The binder covers a mostly helical surface of the HPt domain-containing protein from Reichenbachiella, where exposed hydrophobic side chains lie among acidic and basic ones. It is a 72-residue minibinder, with two helices and a connecting loop facing the target. All structures and rankings here were computed, so every statement about binding is a prediction and none rests on experiment.

Target sequence: MINFNYLNEVFSGDAQLIDDVLDIYISEYPEFEARFANCMARREMEEISKMAHKWQFTAKVLGLVELKNDLIQLQDYANLTFHETDQLTTKVLGQVKEAFGQLLTHRTAS

Starting binder: MIEEIEKKLKAYKELAALLEDELEYLEDMAKNGDEDPFKDTNERLIKILRRLLKKIRRKIKILEKELKKIKQ

This is the structural model for those sequences.
Amino acid sequence: MINFNYLNEVFSGDAQLIDDVLDIYISEYPEFEARFANCMARREMEEISKMAHKWQFTAKVLGLVELKNDLIQLQDYANLTFHETDQLTTKVLGQVKEAFGQLLTHRTAS
Amino acid sequence: MIEEIEKKLKAYKELAALLEDELEYLEDMAKNGDEDPFKDTNERLIKILRRLLKKIRRKIKILEKELKKIKQ
């Protein structure tokens, strides 16, 4: 669940900066999902790691602590078994998709 | 109280460091060419994060001044 109270504290109550940042994340998601899923299918773990790094900051700003920690762990995939990597990658994509759904709901309700 | 101000100051300094790291990352990505599908949104994010970092640095300065006055 996105922490909108935390997001507001990070941006010091600047609604315009918040709107601009959320619009960026919403606009990036379709390309992120497509690339992440394609890299998953091809097992391109270095590219997965780069994409995880890209969303690590996003997860931090949105207060998504579990997703942030999973993204950090995924970047250290060399210390994971093949099965653990596959499970974590699948989990991360699901969490990012859920976060995107929450962003769309928030934007529509505004 | 002093403890509340110190907690906020620590949090803002951590956020500033996070923003500085992310800005360095994004600026490096901008150097890597036109084939990045996130180029346009990264450039927009750089501008937004620079504005945010400036605001956070101002808050840090204000809190540091306030803390110095209270401890004097």

Each mutant was built on the template, meaning the best design up to that point, and was compared with it. Changes always refer to binder residues.

## Mutant 1: E22R/Y25W

Both changes fell in helix 1, where E22 lay against target F57 and binder Y25 against target H53. The mutant ranked far worse. It could not be placed reliably on the target, so there were no contacts to explain the result. Two bulkier side chains may have crowded this patch, but their effects could not be separated.

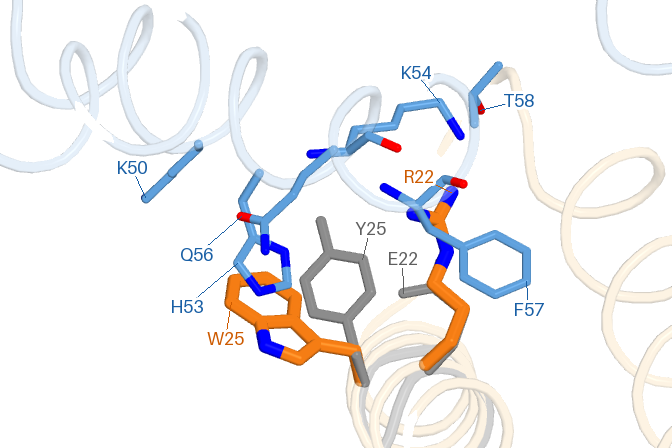
E22R/Y25W laid onto the earlier pose near target H53, K54 and F57, with old side chains gray, new ones orange and target residues blue. In every panel, a dashed line is a polar contact in that particular model; the text follows the consensus of the predictions, so the two can differ.

## Mutant 2: L52V

L52, in helix 2, touched target V10 and F11. With valine there the design ranked better and became the template. V52 kept the F11 contact, while binder L45 reached target Y25 and binder K59 formed a hydrogen bond to target S12. A shorter hydrophobic side chain may have let the helix settle more snugly.

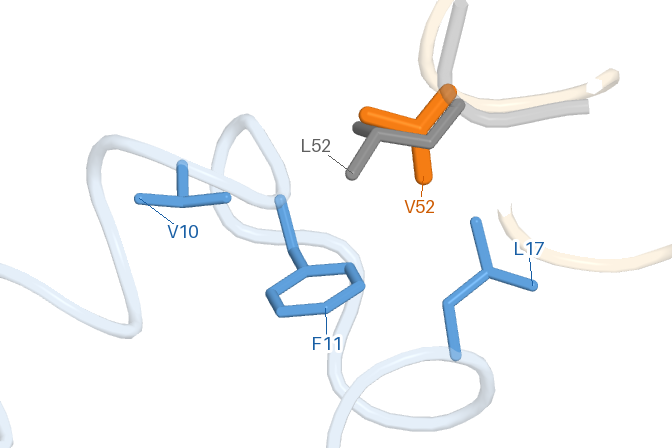
L52V with target V10, F11 and L17.

## Mutant 3: L18E/L19R/E22K

These helix 1 residues all contacted target F57, and L18 also reached target K60. The result ranked far worse, with no dependable model of the complex. Replacing two leucines with charged residues plausibly removed hydrophobic cover from the phenyl ring, though the charge reversal at position 22 may also have contributed.

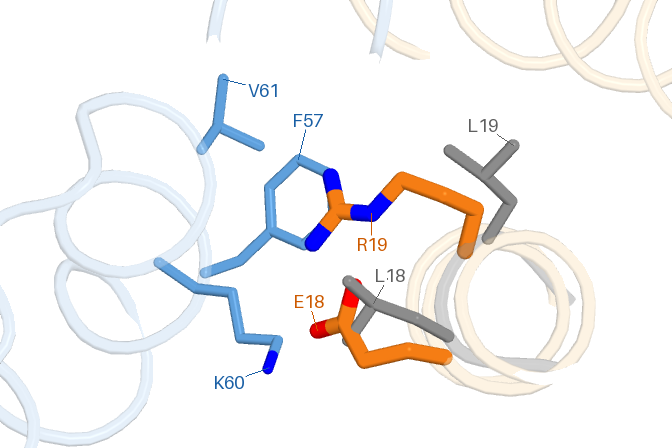
L18E and L19R laid onto the earlier pose beside target F57, K60 and V61.

## Mutant 4: L15K/R51K

L15 in helix 1 rested on target V10, and R51 in helix 2 only grazed target L17. This pair ranked better and was carried forward. K15 lay along target E9 and V10, and K51 made fuller contact with L17, although binder K59 lost its bond to target S12. Lysine can offer a hydrocarbon stem to nonpolar neighbors while leaving its charge near an acidic one, which may suit both sites. Neither change was tested alone.

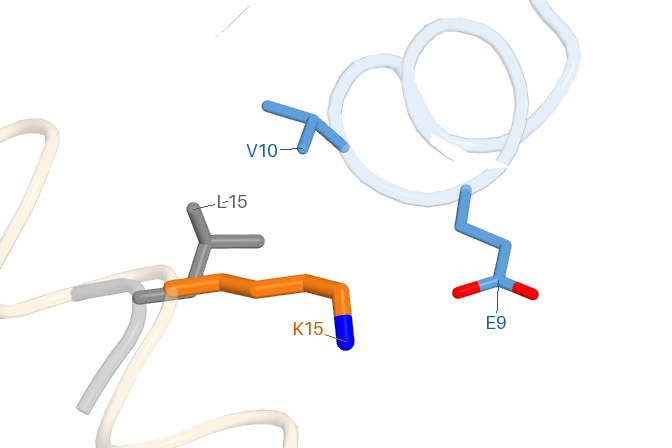
L15K with target E9 and V10.

## Mutant 5: P37V/F38Y/R58A

In the loop, P37 touched target E31 and R35, and F38 sat among target E28, E31, F32 and K54. R58 in helix 2 had no consistent partner. The mutant ranked far worse. V37 retained only E31, while Y38 stayed against E28 and K54 and hydrogen-bonded to the F32 backbone. Binder L45 lost target V21. The added hydroxyl may have shifted the ring out of its seat, although all three changes remained suspects.

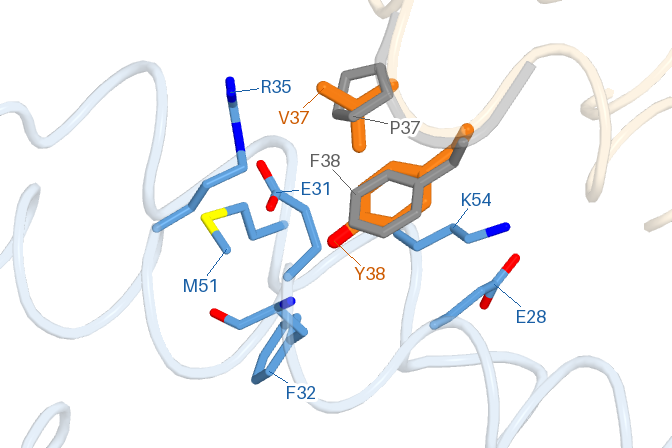
F38Y and P37V with target E28, E31, F32, R35 and K54.

## Mutant 6: E22I/F38D

E22 bordered target F57, and F38 anchored the loop between target E28, E31, F32 and K54. Changing both gave a design that ranked far worse. D38 formed a salt bridge with K54 but brought its negative charge close to E28 and E31. I22 still met F57, as binder Y25 now did, while binder L18 and L19 lost it and P37 lost target E31. Repulsion and the missing ring were likely costs, with the share due to I22 unknown.

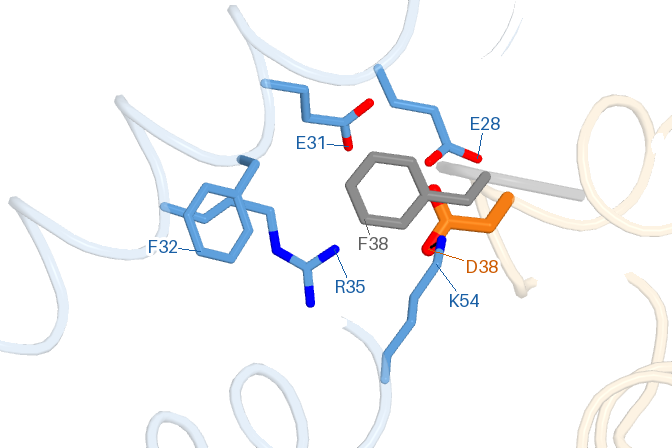
F38D with target E28, E31, F32 and K54.

## Mutant 7: L18Y

L18 in helix 1 leaned on target F57 and K60. Tyrosine ranked worse. It kept both partners and added a hydrogen bond to target Y6, but binder K15, L45 and L49 lost target V10, V21 and F11, respectively. The larger ring seemed to gain its bond at the expense of packing along both helices.

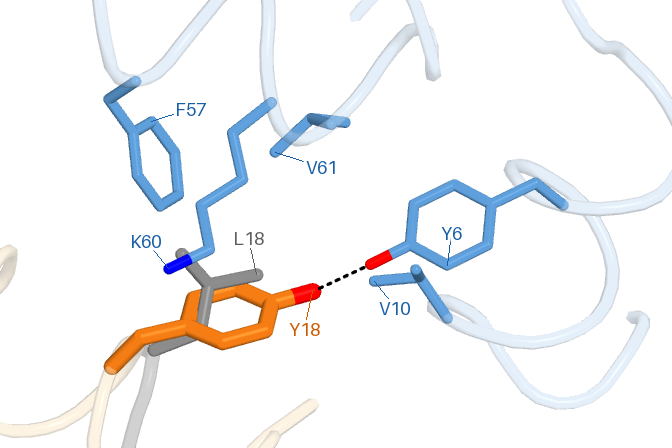
L18Y with target Y6, F57 and K60.

## Mutant 8: K15S/E22F/N42R

In helix 1, K15 contacted target E9 and V10, and E22 contacted target F57. N42 in helix 2 hydrogen-bonded to target K54. Together the changes ranked far worse and left the binding position uncertain. Serine's short reach, phenylalanine's bulk or an arginine beside K54 could each have hurt, but no contacts were available to distinguish them.

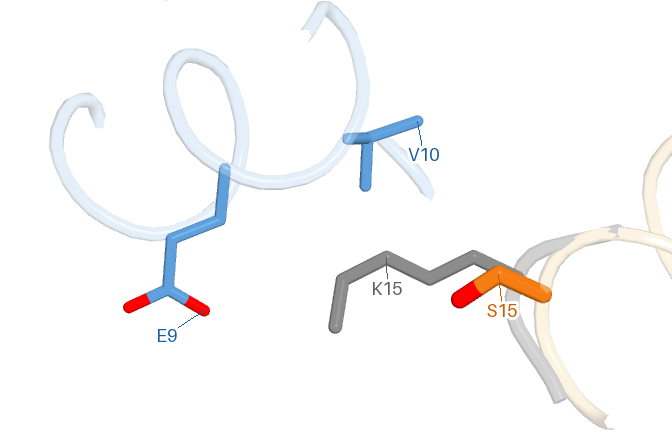
K15S laid onto the earlier pose near target E9 and V10.

## Mutant 9: P37V

The loop proline, which touched target E31 and R35, was now replaced alone. The ranking was essentially unchanged, and the template was kept. Valine held both contacts, though binder L45 lost target V21. A compact nonpolar side chain appeared sufficient here, which pointed to F38Y, R58A or the combination as the trouble in mutant 5.

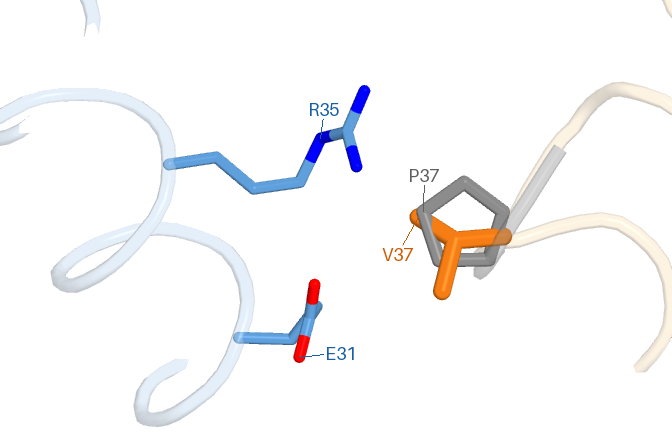
P37V with target E31 and R35.

## Mutant 10: L18Q/K51R/I56T

L18 in helix 1 touched target F57 and K60. In helix 2, K51 met target L17, and I56 brushed target V10 and S12. This combination ranked worse. Q18 kept only K60, binder L19 also left F57, R51 scarcely reached L17, and T56 had no lasting contact. Binder K15 traded its packing against target E9 for hydrogen bonds to S12 and the backbone of E9 and V10. Those bonds apparently did not repay the lost nonpolar contact.

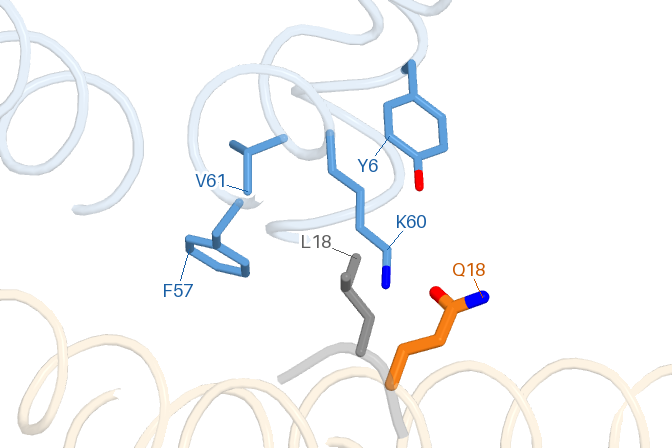
L18Q with target F57, K60 and V61.

## Mutant 11: F38H/I48L

F38 filled the loop's site around target E28, E31, F32 and K54, while I48 in helix 2 covered target L17, D20 and V21. The mutant ranked far worse. H38 was left with a hydrogen bond to E31, and L48 lost L17, which binder V52 picked up. At target F57, binder D21 and Y25 replaced L18 and L19. The smaller, more polar histidine probably filled the loop site poorly, though I48L was not isolated.

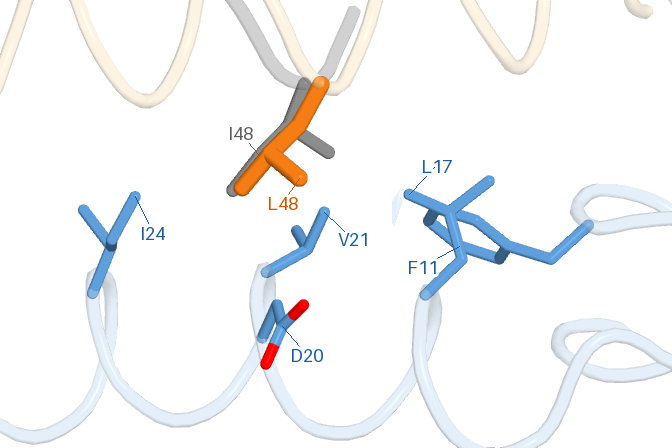
I48L with target L17, D20 and V21.

## Mutant 12: E22R

E22, lying against target F57, was this time the only residue changed. Arginine ranked worse. It preserved the F57 contact and hydrogen-bonded to the backbone of target K54, but placed a positive charge near that lysine. Repulsion was a likely cost, and may have contributed in mutants 1 and 3 as well.

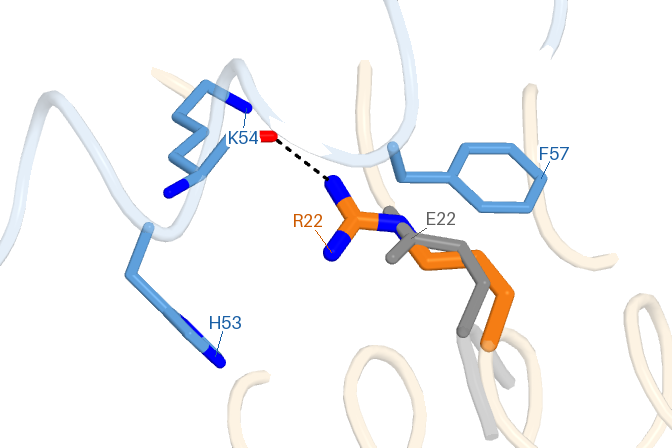
E22R with target H53, K54 and F57.

## Mutant 13: Y25L/F38Y/N42Y

Binder Y25 in helix 1 touched target H53, F38 in the loop lay among target E28, E31, F32 and K54, and N42 in helix 2 bonded to K54. The design ranked far worse, and no trustworthy arrangement emerged. Disturbing several supports around target H53 and K54 may have been too much, but the cause could not be traced to one change.

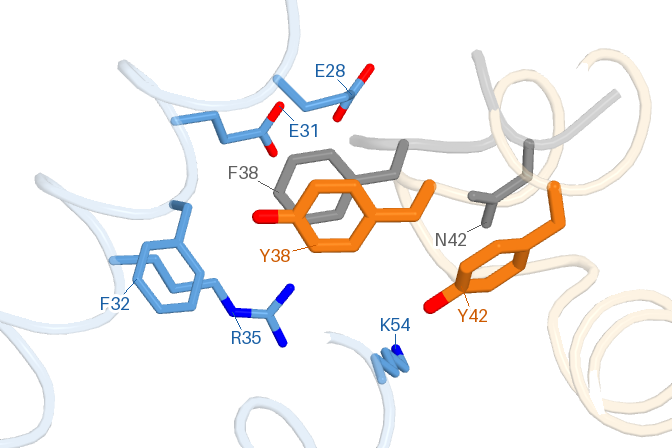
F38Y and N42Y with target E28, E31, F32 and K54.

## Mutant 14: E22A/I48V/L49Y

E22 in helix 1 contacted target F57. In helix 2, I48 covered target L17, D20 and V21, and L49 touched target F11 and F57. The mutant ranked better and became the template.

A22 retained F57, V48 kept only V21, and Y49 moved against V21 and hydrogen-bonded to target Y25. Binder K15, L18 and D21 gained target Y6, V61 and F57, respectively, while binder L19 lost F57 and L45 lost V21. Two smaller side chains may have made room for the tyrosine and a closer fit of helix 1. The credit belonged to the set as a whole.

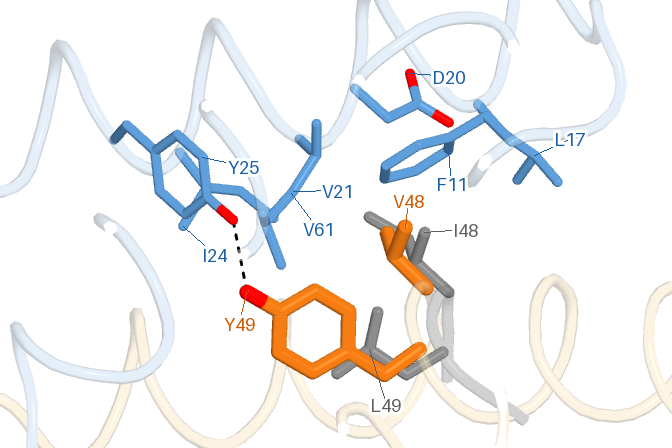
I48V and L49Y with target F11, L17, V21 and Y25.

## Mutant 15: K55L

K55 in helix 2 lay against target D14 and L17 and formed a salt bridge with D14. Leucine ranked about level with the template and was not adopted. It touched target S12 instead. The salt bridge seemed dispensable, perhaps because an exposed charge pair adds little in water.

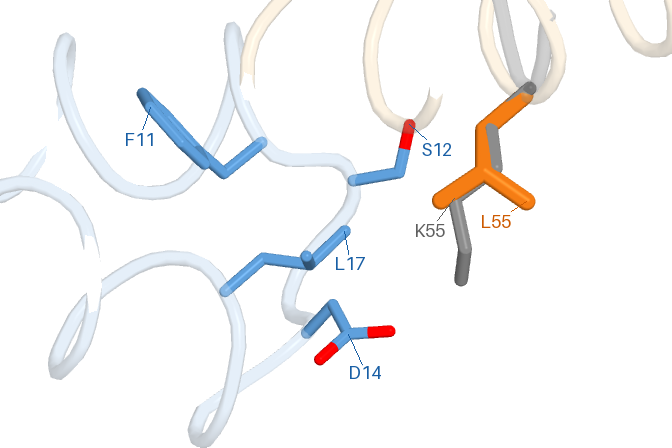
K55L with target S12, D14 and L17.

## Mutant 16: T41S

T41 in helix 2 touched target I24 and E28 and hydrogen-bonded to E28. The ranking hardly moved with serine, so threonine stayed. S41 kept the bond and contact with E28 but lost I24, and binder F38 lost target R35. The methyl group evidently mattered little while the hydroxyl remained.

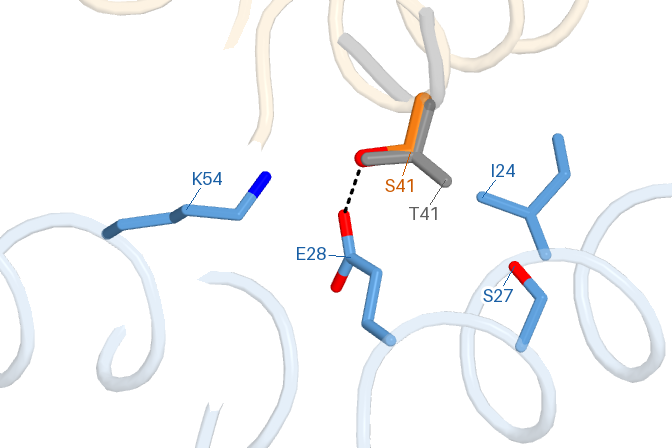
T41S with target I24 and E28.

## Mutant 17: P37V

P37 still touched target E31 and R35 in the updated template, where the same change was repeated. It ranked about the same, and proline was retained. Valine again met both residues, supporting the inference that this contact did not depend on proline's ring.

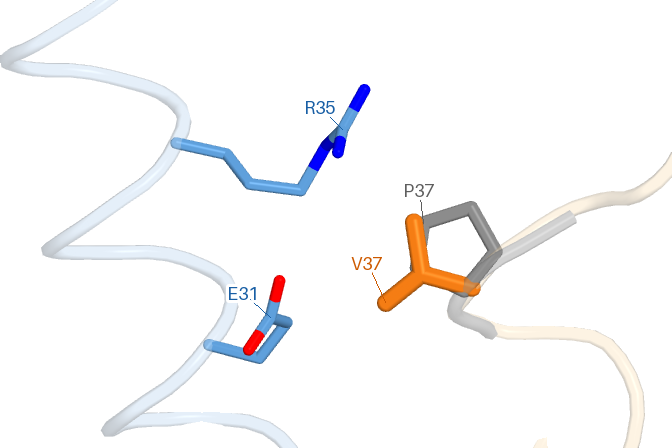
P37V with target E31 and R35.

## Mutant 18: D21E

Binder D21 in helix 1 rested against target F57. Glutamate ranked neither better nor worse to any real degree and was not carried forward. It kept the same contact and charge, suggesting that there was room for the extra methylene but little to gain from it.

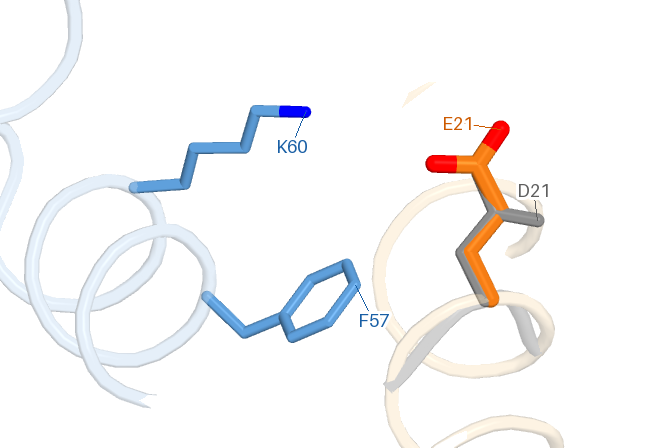
D21E with target F57 and K60.

## Mutant 19: F38V

The loop's F38 contacted target E28, E31, F32, R35 and K54. With valine in its place, the design ranked worse. V38 only skimmed E28, E31 and K54, and binder T41 lost target I24. This isolated change suggested that being hydrophobic was not enough, and that the site needed the reach and broad face of the phenyl ring.

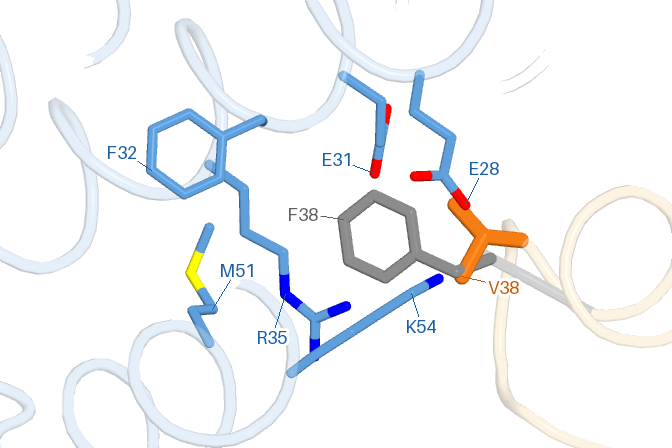
F38V with target E28, E31, F32, R35 and K54.

## The resulting design

Mutant 14 was the best overall, carrying L15K/E22A/I48V/L49Y/R51K/L52V. It ranked far better than the starting binder, and its interface was predicted with confidence.

Final binder: MIEEIEKKLKAYKEKAALLEDALEYLEDMAKNGDEDPFKDTNERLIKVYRKVLKKIRRKIKILEKELKKIKQ

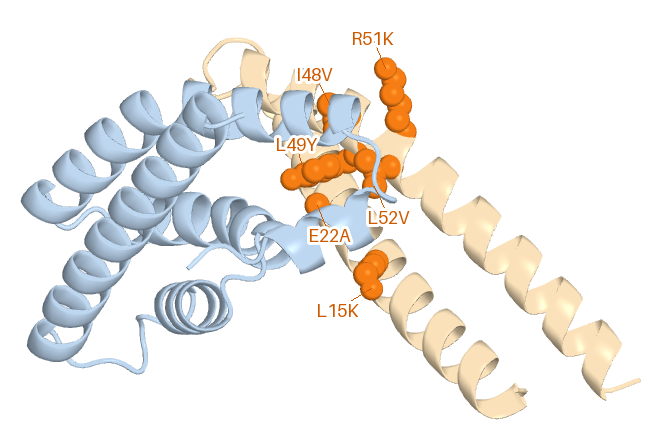
The final complex, with the target pale blue, the binder pale orange and side chains that differ from the start as orange spheres.

## What the predictions favored for this target

In the loop, the predictions favored phenylalanine at binder position 38, set among target E28, E31, F32, R35 and K54. Every mutant that replaced it ranked lower, though only valine was tested alone. Position 37 accepted proline or valine.

On helix 1, they favored leucine at 18 against target F57, K60 and V61, with alanine at 22 beside F57. Binder Y25 covered target H53, K54 and F57, and K15 lay along target Y6, E9 and V10. Support for these last three choices came only from combined changes.

On helix 2, valine was preferred to leucine at 52, facing target V10, F11 and L17. The best design also had V48 and Y49 over target V21, with Y49 bonded to target Y25, plus L45 against target I24 and Y25 and K51 against target L17. Either threonine or serine at 41 supplied a hydroxyl to target E28, and N42 bonded to target K54. Binder positions 21 and 55 tolerated the changes tried.

The predictions argued against a larger or polar residue at 18, positive charge at 22 near target K54, and a small or acidic residue at 38. New hydrogen bonds and salt bridges generally failed to improve the ranking when they came at the cost of close nonpolar packing.